Mutating an antibody Fv against holo-[acyl-carrier-protein] synthase

The target is holo-[acyl-carrier-protein] synthase from Streptococcus pneumoniae serotype 4: MIVGHGIDIEELASIESAVTRHEGFAKRVLTAQEMERFTSLKGRRQIEYLAGRWSAKEAFSKAMGTGISKLGFQDLEVLNNERGAPYFSQAPFSGKIWLSISHTDQFVTASVILEENHES

The starting Fv, numbered sequentially along each chain: VH: QVQLVQSGAEVKKPGASVKVSCKAFGYTFTDYALHWVRQAPGQGLEWVGWIAPKKGETKYAQKFQGRVTMTRDTSISTAYMELSRLRSDDTAVYYCARSLSKSNPSIMAVWGQGTMVTVSS VL: DIQMTQSPSSVSASVGDRVTIACRASQDIFHFLNWYQQRPGKAPQLLIYAADTLQSGVPSRFSGSGSGTDFTLTINSLQPEDFATYYCQQDLDEPFTFGGGTKLEIK

All structures and outcomes here are computed predictions, untested by experiment.

What does VH N104M with VL H31N do to binding?

Prediction: It impairs binding, so the starting design stays. VH N104 only grazes target L71 and G72, but VL H31 hydrogen-bonds to target E58 and packs against F73. Losing the histidine may be the cost, though the variant cannot be placed reliably enough to tell.

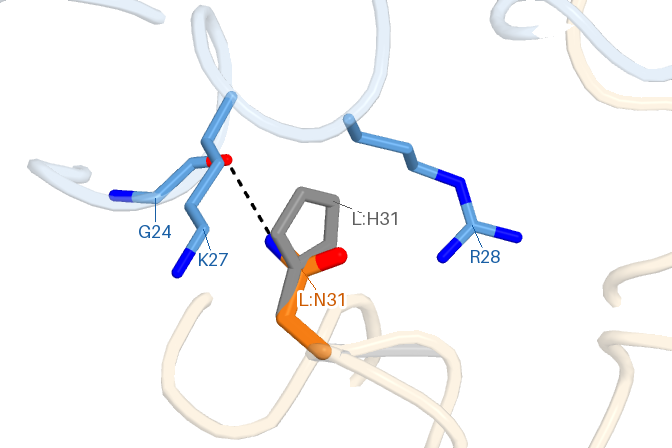
VL H31N, with the old binder overlaid on the new pose, shows the old side chain in gray, the new in orange and target G24, K27 and R28 in blue. The close-ups each come from a single predicted structure, whose polar contacts are dashed; a bond that most other predictions lack is treated as absent in the text.

Does VH N104W with VL A50N raise, lower or preserve binding?

Prediction: It raises binding greatly, and both mutations are kept. The tryptophan spreads across target I68, S69, G72 and F73 and hydrogen-bonds to the S69 backbone. Its broad ring plausibly suits the surface that glycine leaves exposed. VL N50 bonds to target S69, where alanine had no lasting contact, and VL D28 gains a bond to target S14. Either mutation, or both, could drive the gain.

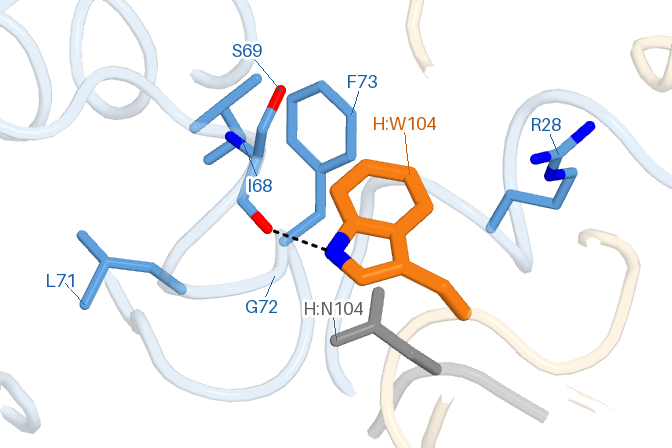
VH N104W is shown with target I68, S69, G72 and F73.

How do VH S99A/S106G and VL E94D affect the thermodynamic favorability of binding?

Prediction: It goes up, and all three carry forward. VH S106 only brushes target R28, and the glycine loses that touch. The other positions make no steady contact before or after, so the contacts do not explain the improvement.

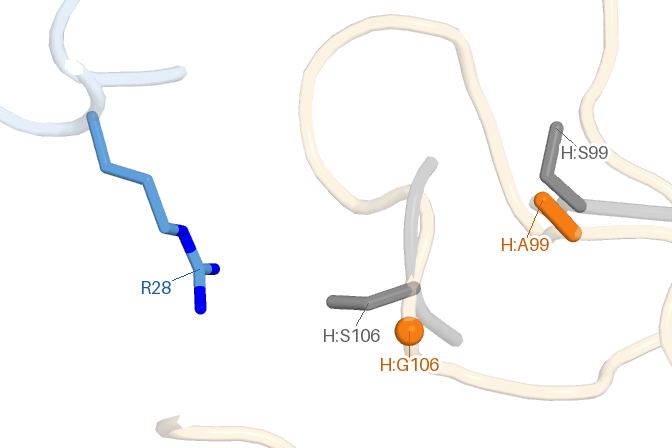
VH S106G/S99A is shown with target R28.

Does VH K102P/S103N/M108L bind more tightly than the best design so far?

Prediction: Yes, slightly, and these mutations are kept. Where serine skims target L71, G72 and D75, the longer VH N103 packs against G72 and hydrogen-bonds to D75. VH 102 and 108 stay off the target, though proline may stiffen the loop. Possibly offsetting this, VH W104 loses a bond to the target L71 backbone and VL F32 leaves target F73.

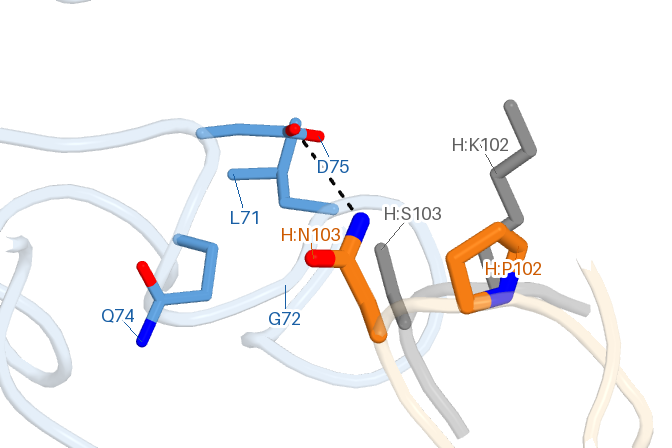
VH S103N/K102P appears with target L71, G72, Q74 and D75.

What is the likely effect of VH N103R/W104M?

Prediction: Likely a large loss in binding, so neither is kept. The arginine forms a salt bridge with target D75 and reaches Q74, but methionine retains only target G72 from the tryptophan's patch. The new charge pair apparently cannot replace broad aromatic packing.

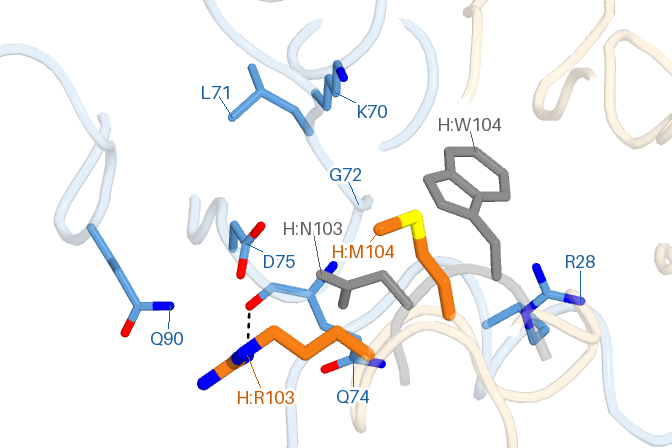
VH W104M/N103R appears with target G72, Q74 and D75.

How does VH N103S/W104N with VL N50A compare with the best design so far?

Prediction: It probably underperforms by a wide margin and is dropped. All three positions revert to their starting residues. VH S103 still contacts target G72 and D75, but VH N104 trades the ring's packing for bonds to the target K70 and L71 backbone, and VL A50 lets go of target S69. The latter two changes seem the likelier causes.

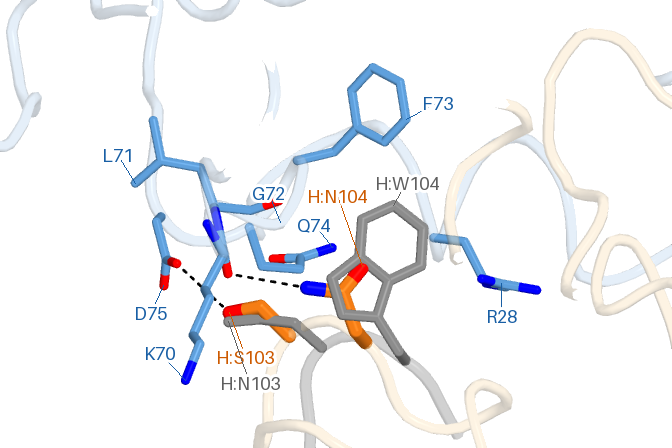
VH W104N/N103S is drawn with target K70, L71, G72 and D75.

What does VH N103S with VL H31N/N50A do to binding?

Prediction: It impairs binding severely and is set aside. VH S103 and VL N31 lose the hydrogen bonds to target D75 and E58, respectively, while VL A50 touches target S69 without bonding. VH W104 is still present, which suggests that it needs support from these polar contacts.

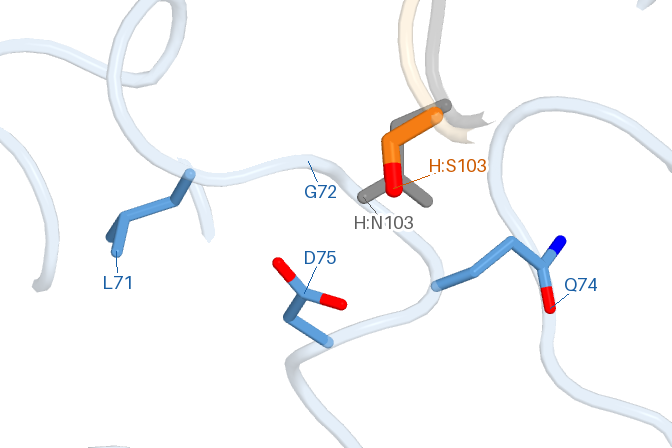
VH N103S is drawn with target L71, G72, Q74 and D75.

Does VH A52Q/A99G with VL D94E raise, lower or preserve binding?

Prediction: It roughly preserves binding, and the best design so far stands. None of these positions steadily touches the target in either form. New hydrogen bonds from VH N103 to the target L71 backbone and from VL Y49 to target K70 bring no evident benefit.

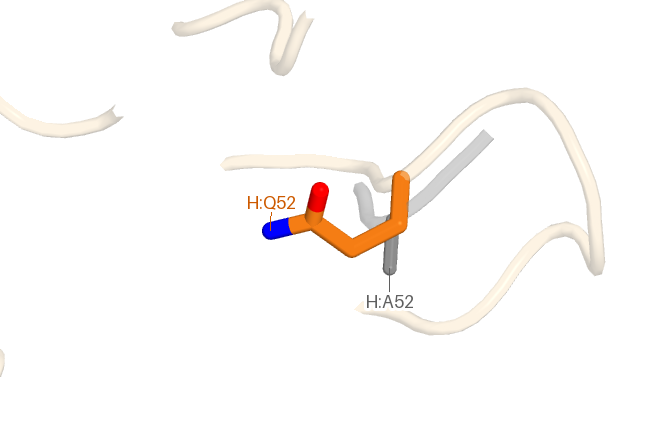
VH A52Q is shown with no target residue close enough to draw.

How do VH N103T/W104L and VL H31K affect the favorability of binding?

Prediction: It goes down, and the variant is discarded. Threonine keeps the bond to target D75, but leucine settles on target K70, L71 and G72, giving up I68, S69 and F73. VL K31 loses the histidine's bond to target E58, so a complementary charge alone seems insufficient there.

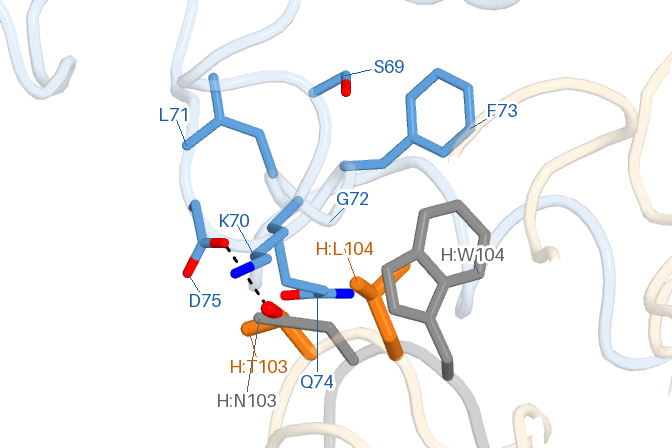
VH W104L/N103T is shown with target K70, L71, G72 and D75.

Does VH N103W/W104M with VL N50A bind more tightly than the best design so far?

Prediction: No, binding is expected to be far weaker, and nothing is kept. The mutations replace the side chains that hold target D75, S69 and the patch around G72. A tryptophan one position earlier does not appear to compensate, though no dependable pose emerges to show why.

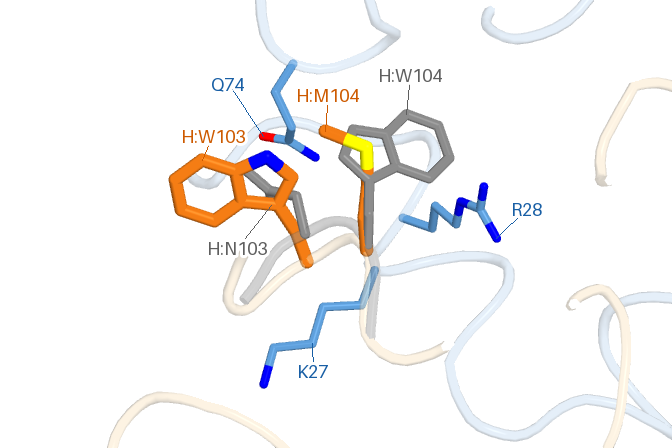
VH W104M/N103W appears with target K27, R28 and Q74, the old binder overlaid on the new pose.

What is the likely effect of VH W104Y with VL Q27D/H31Y?

Prediction: Likely a steep loss in binding, so the variant is dropped. VL D27 keeps a bond to target H22 and adds a salt bridge to R21, while VL Y31 still bonds to target E58. However, VH Y104 turns toward target R28 and D75, leaving I68, S69 and F73, and VL D28 and F30 lose target S14. These losses may outweigh the new contacts.

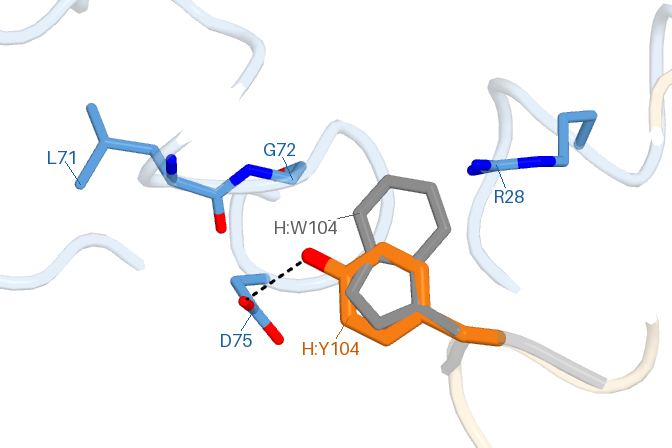
VH W104Y appears with target R28, L71, G72 and D75, the old binder overlaid on the new pose.

How does VL Q27W/H31M/T53Y compare with the best design so far?

Prediction: It probably falls far short and is not adopted. The original side chains hydrogen-bond to target H22, E58 and S69, respectively. Their replacements only pack: tryptophan against target R21 and H22, methionine against W54 and F73, and tyrosine against S69. Hydrophobic contact seems a poor substitute for these polar pairings.

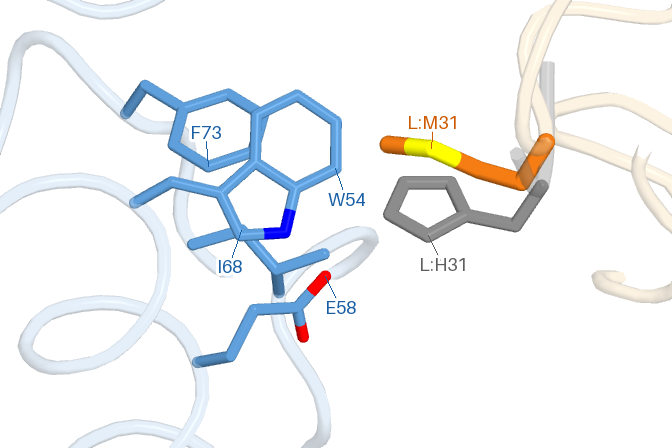
VL H31M is drawn with target W54, E58, I68 and F73.

What does VL F32Y/N50I/D93S do to binding?

Prediction: It impairs binding sharply and is rejected. Beforehand, VL F32 rests against target R28 and W54, VL N50 bonds to target S69, and VL D93 bonds to target H22. Isoleucine's side chain cannot hydrogen-bond, and tyrosine's hydroxyl might crowd its neighbors, but the new pose is too uncertain to identify a cause.

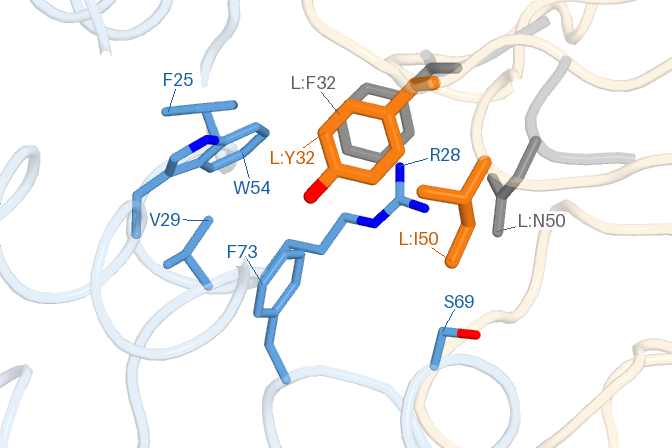
VL F32Y/N50I is drawn with target R28, W54, S69 and F73.

Does VH W104M with VL H31R/N50A raise, lower or preserve binding?

Prediction: It lowers binding greatly, so the best design so far remains. Methionine again reaches only target G72, arginine merely grazes target E58 where histidine bonds, and alanine loses target S69. Weakening these neighboring contacts together probably accounts for the drop.

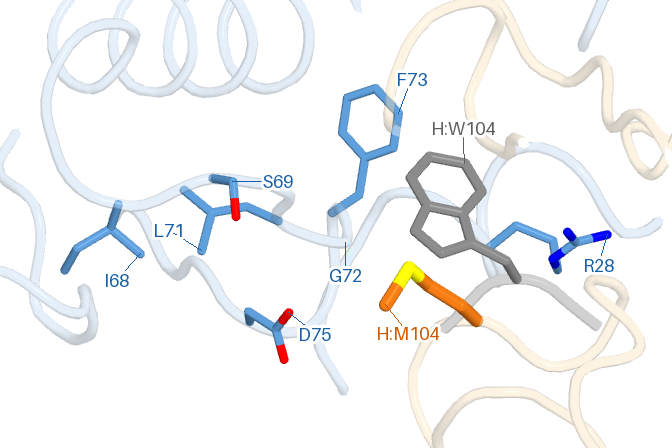
VH W104M is shown with target I68, S69, G72 and F73.

How do VH N103R and VL F30I affect the favorability of binding?

Prediction: It goes down steeply, and neither is kept. VL F30 nestles among target S14, I15, A18, F25 and W54, a largely hydrophobic helical surface that the smaller isoleucine may fill poorly. Arginine may also disturb the fit of VH 103 at target G72 and D75. With no trustworthy pose, both explanations remain open.

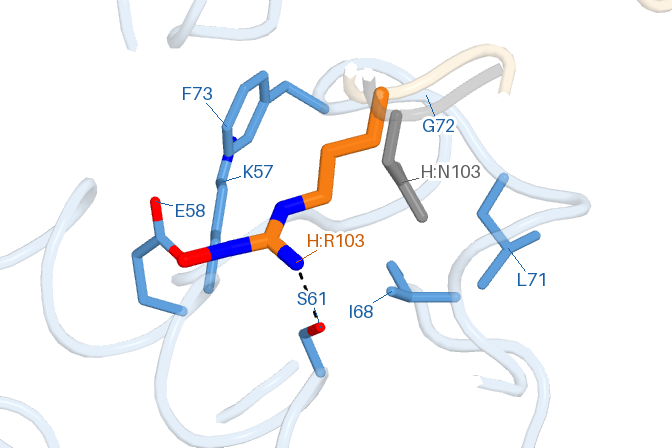
VH N103R appears with target E58, I68, G72 and F73, the old binder overlaid on the new pose.

The best design overall carries VH S99A/K102P/S103N/N104W/S106G/M108L and VL A50N/E94D. It has a confidently modelled interface and is predicted to bind far better than the start.

Its sequence: VH: QVQLVQSGAEVKKPGASVKVSCKAFGYTFTDYALHWVRQAPGQGLEWVGWIAPKKGETKYAQKFQGRVTMTRDTSISTAYMELSRLRSDDTAVYYCARALSPNWPGILAVWGQGTMVTVSS VL: DIQMTQSPSSVSASVGDRVTIACRASQDIFHFLNWYQQRPGKAPQLLIYNADTLQSGVPSRFSGSGSGTDFTLTINSLQPEDFATYYCQQDLDDPFTFGGGTKLEIK

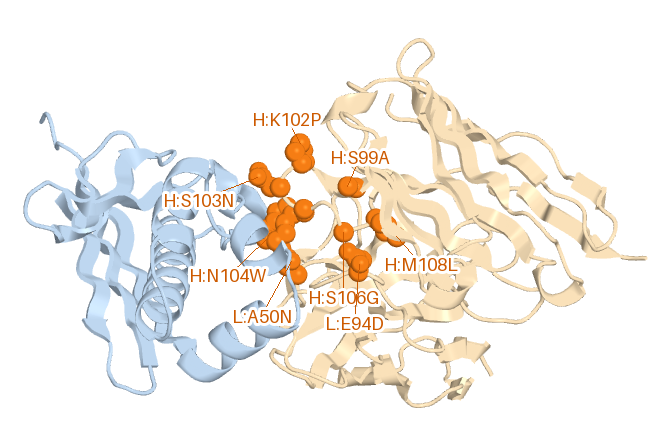
The final complex shows the target in pale blue, the binder in pale orange and the side chains that differ from the start as orange spheres.

What does this target want from a binder?

The predictions favor aromatic anchors: tryptophan at VH 104 across target I68, S69, G72 and F73, and phenylalanines at VL 30 and 32 around target W54. Around them, they favor modestly sized hydrogen-bonding side chains: VL H31 for target E58, VL N50 and T53 for target S69, VH N103 for target D75, and VL Q27 and D93 for target H22. VL D91 and L92 hold target R28, and VL D28 bonds to target S14, though none of these is varied.

The predictions disfavor variants that shrink the anchors, swap hydrogen bonds for hydrophobic packing, or place long positive side chains opposite target E58 or D75. Because every variant combines mutations, these preferences are inferences about individual positions.